# Substitutions in a minibinder against calpastatin

The binder covers a patch of calpastatin where histidine, tryptophan, tyrosine and methionine side chains offer surfaces to pack against. The site also takes in serine and proline residues in loops, along with charged arginine, lysine and aspartate side chains.

Target sequence: MTDDPWNLHRFVEAQEPVIDDVKAELRAGRKRTHWLWYVFPQMEGLGRSQMAQRYAISSQEEAAAYLAHPTLGPRLRECTAIVNAVEGRSANEIFGSPDDLKFRSSMTLFDAVADDSTPFGTALERYYDGEPDPKTLERLGES

Starting binder sequence: MISSRSRDDILENLSALEYAIDMFRRAAEEVGSGEGLRKLEQAAENVIDLSRGLLEAIREAQQ

The binder has 63 residues and meets the target mainly through its first helix. Every structure and outcome here is computed, and none is measured. Each trial alters the parent, meaning the best design so far.

## Trial 1: Tyr19 to Ile

Q: What happens when Tyr19, in the binder's first helix, becomes Ile?

A: The variant ranks worse, so the parent stays. Tyr19 rests against the target's His34, Trp37, Tyr38 and Met51. The variant cannot be placed reliably, but a short, branched side chain probably covers this largely aromatic patch less well than a ring.

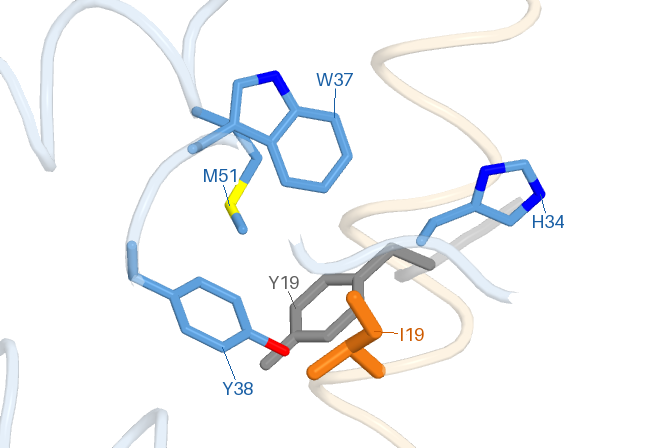
Tyr19 to Ile, with the old side chain gray, the new one orange, and target residues His34, Trp37, Tyr38 and Met51 blue. Here and below, any dashes link polar atoms that lie close in one sampled model; the description keeps to bonds found in a majority of the models.

## Trial 2: Glu12 to Arg and Arg26 to Pro

Q: How does the binder fare with Glu12 to Arg and Arg26 to Pro, both in the first helix?

A: The pair is predicted to destabilize the complex and is dropped. Glu12 hydrogen-bonds to target Ser49 and forms a salt bridge with Lys102, while Arg26 only grazes target Val18. No dependable pose emerges. Arginine could repel Lys102 and proline could disrupt the helix, so either may be responsible.

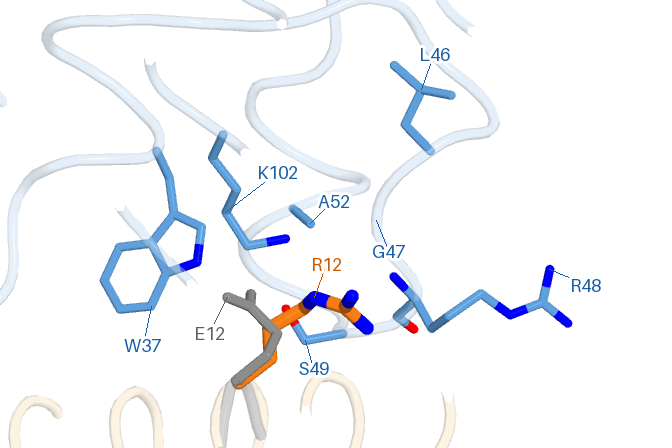
Glu12 to Arg, overlaid on the parent's pose, with target Trp37, Arg48, Ser49 and Lys102.

## Trial 3: Glu12 to Asp

Q: What follows from shortening the binder's Glu12 to Asp?

A: The design ranks better and becomes the parent. Asp12 keeps the bonds to target Ser49 and Lys102 and adds a hydrogen bond to Trp37. The shorter acid seems to fit among these partners well enough to offset the nearby negative charge of target Asp99.

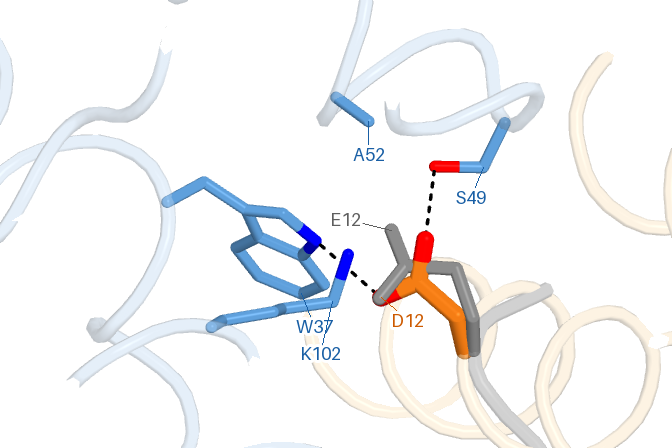
Glu12 to Asp beside target Trp37, Ser49, Ala52 and Lys102.

## Trial 4: Glu18 to Leu

Q: What is the effect of Glu18 to Leu in the first helix?

A: It ranks far worse, and Glu18 is retained. The glutamate lies against target His34 and hydrogen-bonds to it. Leucine's side chain cannot make that bond, which may explain why the variant has no clear placement on the target.

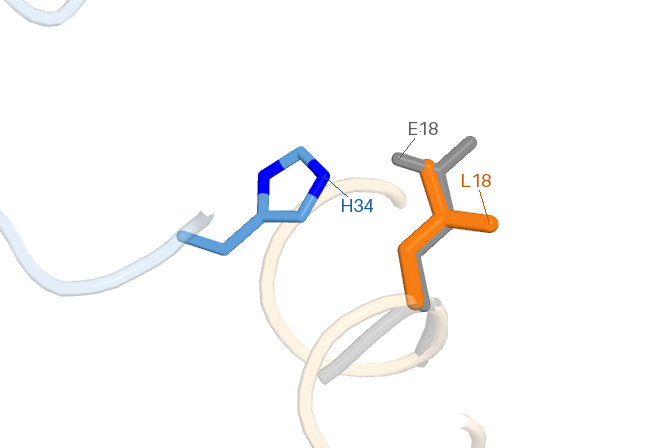
Glu18 to Leu next to target His34.

## Trial 5: Tyr19 to Leu

Q: How does changing the binder's Tyr19 to Leu affect the ranking?

A: The variant ranks far worse and is set aside. Its pose is too uncertain to show what replaces tyrosine's packing against target His34, Trp37, Tyr38 and Met51. Together with the isoleucine result, this suggests that hydrophobicity alone is insufficient here.

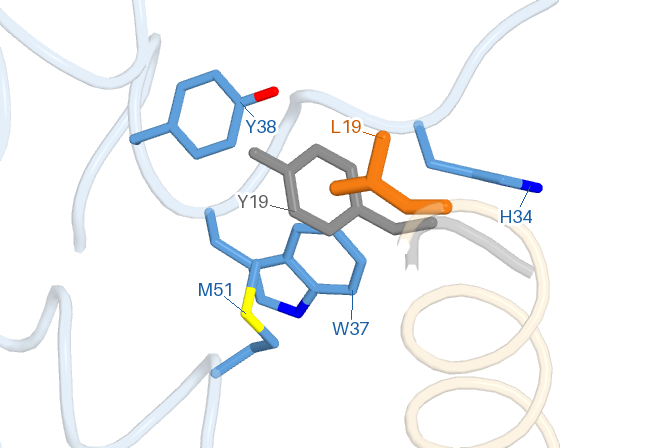
Tyr19 to Leu among target His34, Trp37, Tyr38 and Met51.

## Trial 6: Asp12 to Asn and Arg26 to Lys

Q: What comes of combining Asp12 to Asn with Arg26 to Lys in the binder?

A: Together they are predicted to destabilize the complex greatly, and neither is kept. Asparagine has aspartate's shape but lacks the charge that pairs with target Lys102. Lysine preserves the charge of Arg26, which only brushes target Pro17 and Val18. The lost salt bridge is the likelier cause, though there is no trustworthy pose and neither substitution is tested alone.

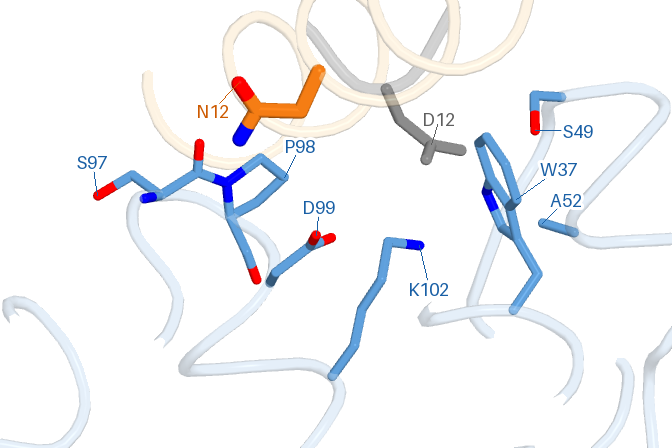
Asp12 to Asn, overlaid on the parent's pose, with target Trp37, Ser49, Asp99 and Lys102.

## Trial 7: Arg5 to Glu and Asn13 to Leu

Q: Where does a variant with Arg5 to Glu and Asn13 to Leu, both in the first helix, rank?

A: It ranks far worse, leaving the parent in place. Arg5 sits near the like charge of target Lys135, and Asn13 lies against target Ser49. Glutamate should suit the lysine, whereas leucine may be a poor neighbor for the polar serine. Without a reliable pose, that reading is tentative.

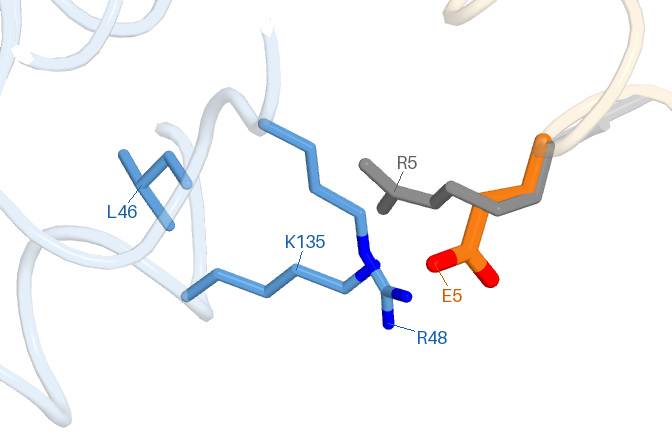
Arg5 to Glu, overlaid on the parent's pose, with target Leu46, Arg48 and Lys135.

## Trial 8: Glu56 to Arg

Q: What does Glu56 to Arg, a charge reversal in the second helix, do?

A: The ranking is essentially unchanged, and the parent stays. Neither side chain makes a lasting contact with the target, which is consistent with a neutral result.

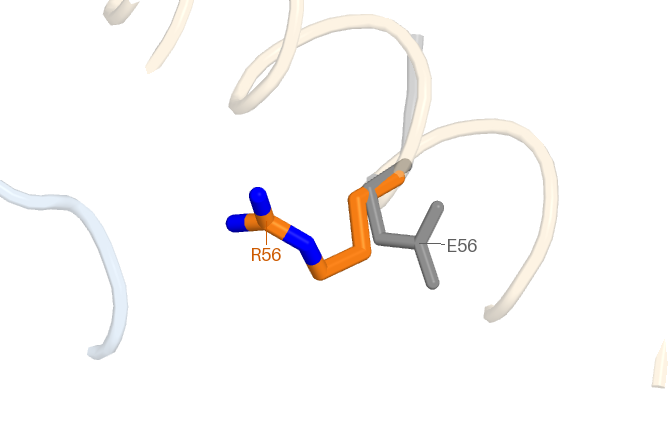
Glu56 to Arg, with no target residue near enough to draw.

## Trial 9: Arg5 to Glu and Leu50 to Ala

Q: What if Arg5 to Glu is paired with Leu50 to Ala in the second helix?

A: This pair is predicted to stabilize the complex, and both substitutions carry forward. Glu5 forms a salt bridge with target Lys135, replacing a like-charge encounter. Ala50 only skims target Gln50, against which leucine was packed. The new charge pair is a plausible source of the gain, although it is not isolated. The result also points toward Leu13 as the problem in trial 7.

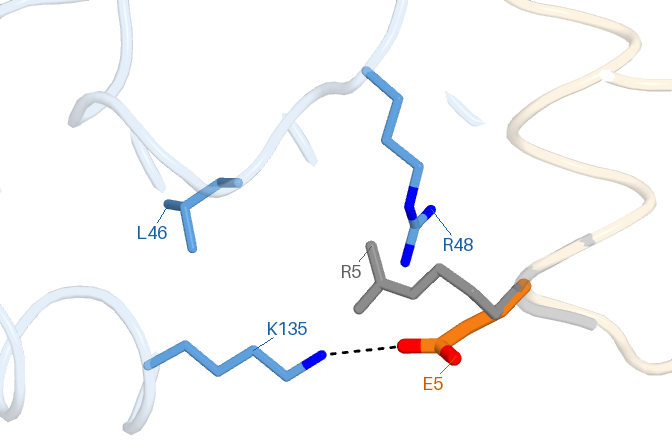
Arg5 to Glu near target Leu46, Arg48 and Lys135.

## Trial 10: Asp12 to Gln and Arg26 to Ile

Q: How does the binder respond to Asp12 to Gln together with Arg26 to Ile?

A: It ranks far worse, and both are discarded. In the parent, Asp12 bonds to target Trp37, Ser49 and Lys102, while Arg26 hardly reaches Val18. The variant's placement is unresolved. Glutamine, longer and uncharged, probably upsets those bonds, though isoleucine may contribute to the loss.

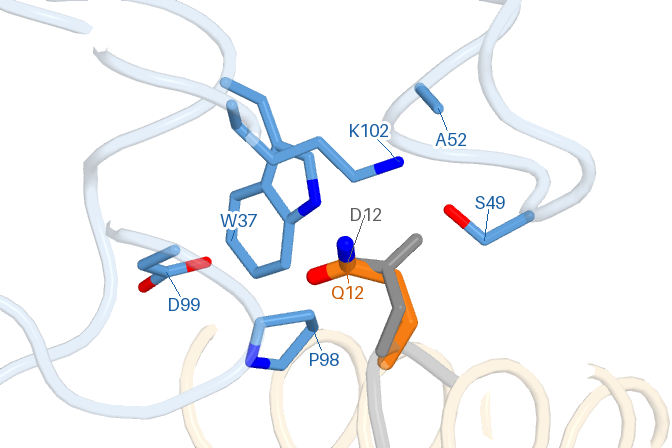
Asp12 to Gln with target Trp37, Ser49, Asp99 and Lys102.

## Trial 11: Tyr19 to Thr

Q: What results from changing the binder's Tyr19 to Thr?

A: A large destabilization is predicted, so tyrosine stays. Thr19 still touches target Trp37 and Met51 but loses His34 and Tyr38, apparently being too small to span the patch. New packing elsewhere, of binder Asp12 on target Trp37 and binder Arg26 on target Pro17, does not make up the difference.

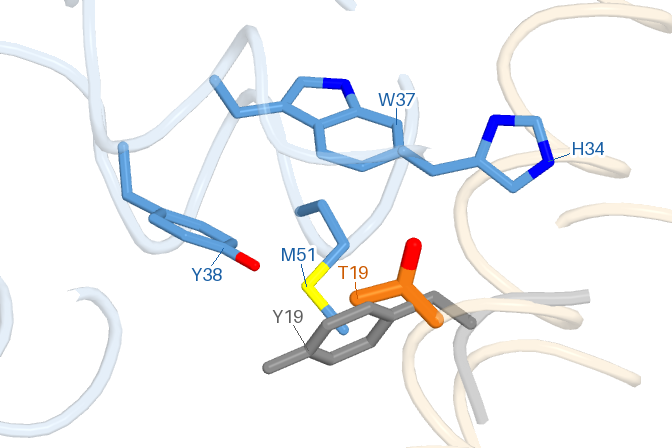
Tyr19 to Thr with target His34, Trp37, Tyr38 and Met51.

## Trial 12: Asp8 to Glu

Q: How does lengthening Asp8 to Glu in the first helix turn out?

A: The variant ranks about level with the parent and is not adopted. Glu8 keeps the contact with target Pro98 and also reaches Leu101. An acid touching a nonpolar side chain presumably adds little.

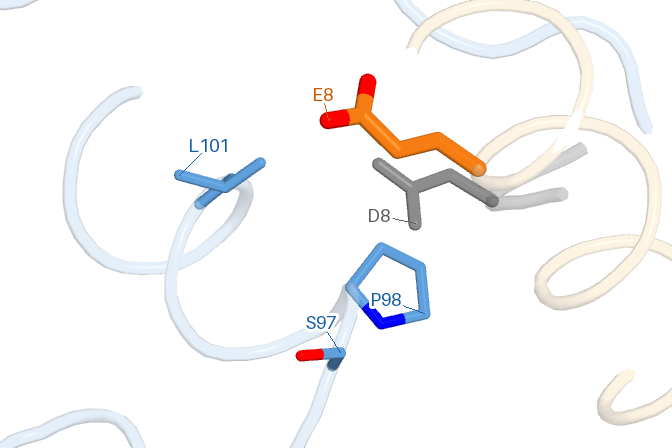
Asp8 to Glu beside target Ser97, Pro98 and Leu101.

## Trial 13: Leu11 to His and Tyr19 to Ile

Q: What do Leu11 to His and Tyr19 to Ile do together in the first helix?

A: The design ranks far worse, and the parent stands. Leu11 normally rests on target Pro98, and Tyr19 on the patch around Trp37, but the variant's contacts cannot be assigned. Ile19 already ranks worse alone in an earlier parent. Polar histidine may also suit the proline less well, though its share is unknown.

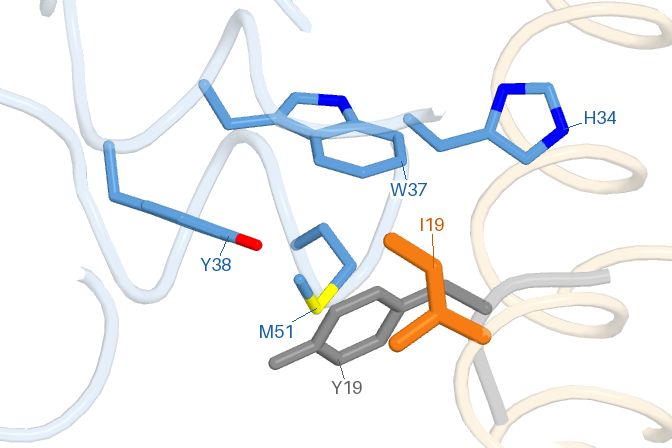
Tyr19 to Ile facing target His34, Trp37, Tyr38 and Met51.

## Trial 14: Asp9 to Tyr

Q: What is the outcome of Asp9 to Tyr in the first helix?

A: The substitution is predicted to destabilize the complex and is not kept. Asp9 touches target Arg48, and tyrosine reaches Ser49 as well. However, the binder shifts, losing the salt bridge from its Glu5 to Lys135 and the packing of its Asn13 on Ser49. Making room for the ring seems to cost more than it gains.

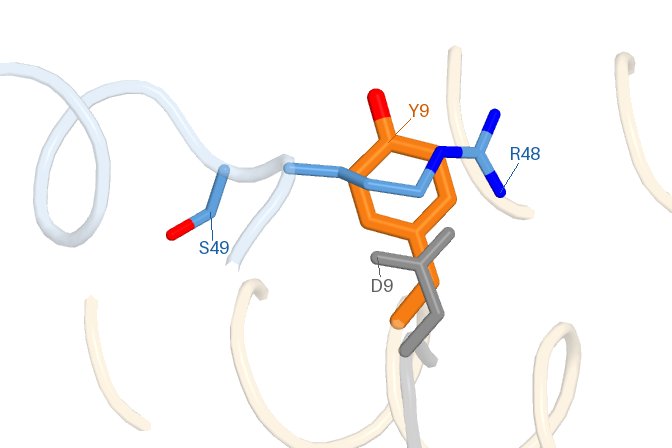
Asp9 to Tyr next to target Arg48 and Ser49.

## Trial 15: Ala16 to His and Tyr19 to Leu

Q: How does a first helix carrying Ala16 to His and Tyr19 to Leu compare?

A: It ranks far worse, so neither substitution survives. Ala16 sits against target Trp37 and Met51, which Tyr19 also contacts, and histidine might crowd that space. No credible pose is available to check this, and Leu19 alone produces a large drop, so the effect of His16 remains open.

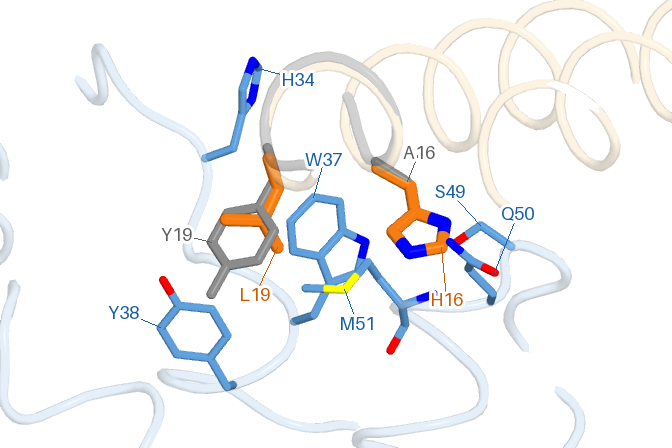
Ala16 to His and Tyr19 to Leu, overlaid on the parent's pose, with target His34, Trp37, Tyr38 and Met51.

## Trial 16: Glu56 to Arg

Q: What does Glu56 to Arg do in a parent that now carries Glu5 and Ala50?

A: Here it ranks better, and the variant becomes the parent. Glu56 has no persistent target contact, whereas Arg56 comes near target Arg48. Two positive charges should repel, so this contact explains neither the gain nor the difference from trial 8.

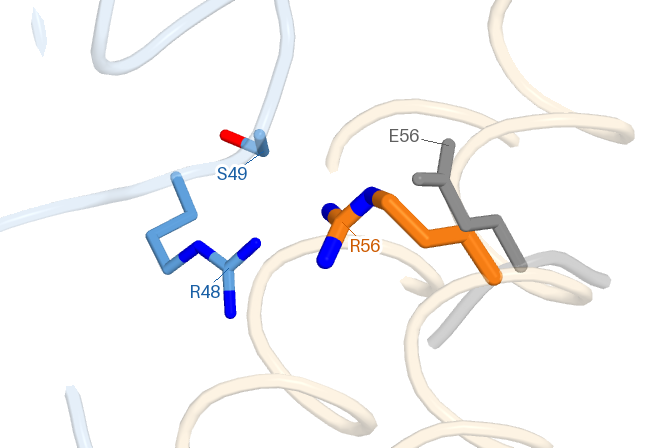
Glu56 to Arg near target Arg48 and Ser49.

## Trial 17: Asn46 to Val and Arg56 to Met

Q: What happens with Asn46 to Val and Arg56 to Met, both in the second helix?

A: The pair ranks worse and is dropped. Binder position 46 makes only glancing contact with target Gln50 either way. Met56 removes the like charge near target Arg48 and finds no stable partner. These contacts do not account for the decline.

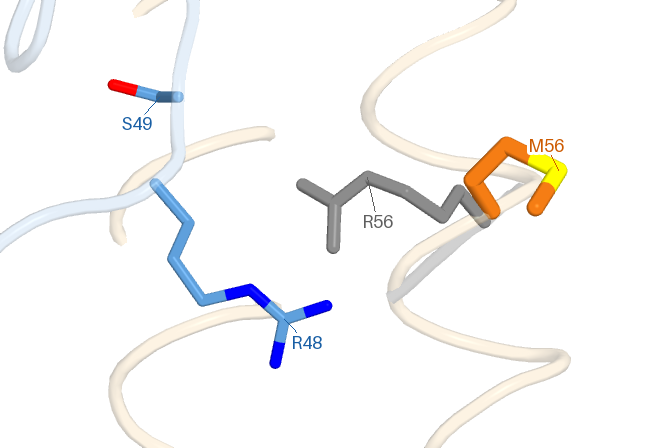
Arg56 to Met with target Arg48 and Ser49.

## The best-ranked design

Final binder sequence: MISSESRDDILDNLSALEYAIDMFRRAAEEVGSGEGLRKLEQAAENVIDASRGLLRAIREAQQ

The design from trial 16 ranks far better than the start and has a confidently predicted interface. It carries Arg5 to Glu, Glu12 to Asp, Leu50 to Ala and Glu56 to Arg. In its modelled complex, binder Glu60 forms a salt bridge with target Arg48, while the earlier bridge from binder Glu5 to target Lys135 is not among the contacts.

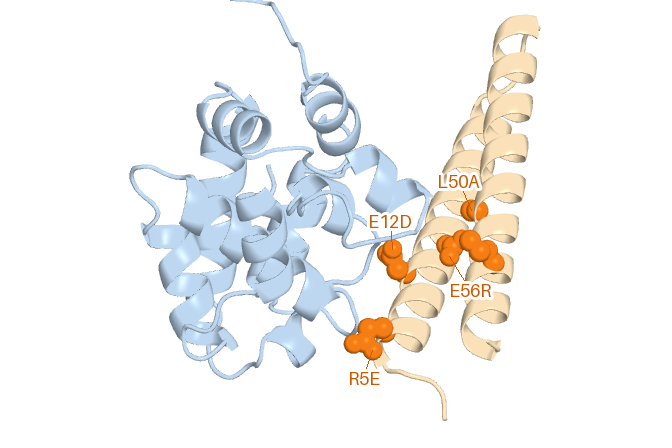
The whole final complex, with the target pale blue, the binder pale orange and the side chains that differ from the start as orange spheres.

## What this target wants from a binder

The predictions favor an interface carried by the first helix, especially positions 12, 18 and 19. Position 19 does best with tyrosine, whose ring spans target His34, Trp37, Tyr38 and Met51. Position 12 favors a short acid that hydrogen-bonds to target Trp37 and Ser49 and pairs with Lys102. At position 18, glutamate, which hydrogen-bonds to target His34, is strongly preferred to leucine.

Around these, the binder's Asp8 and Leu11 meet target Pro98, Asn13 meets Ser49, and the small Ser15 and Ala16 fit against the same patch as Tyr19. The evidence for these side chains is less direct. Glu5 and Ala50 are favored as a pair, and Arg56 only once that pair is present.

The predictions argue against smaller, nonaromatic residues at position 19, a nonpolar one at 18 and a bulky ring at 9. They also disfavor removing or reversing the charge at 12, although each of those variants alters position 26 as well.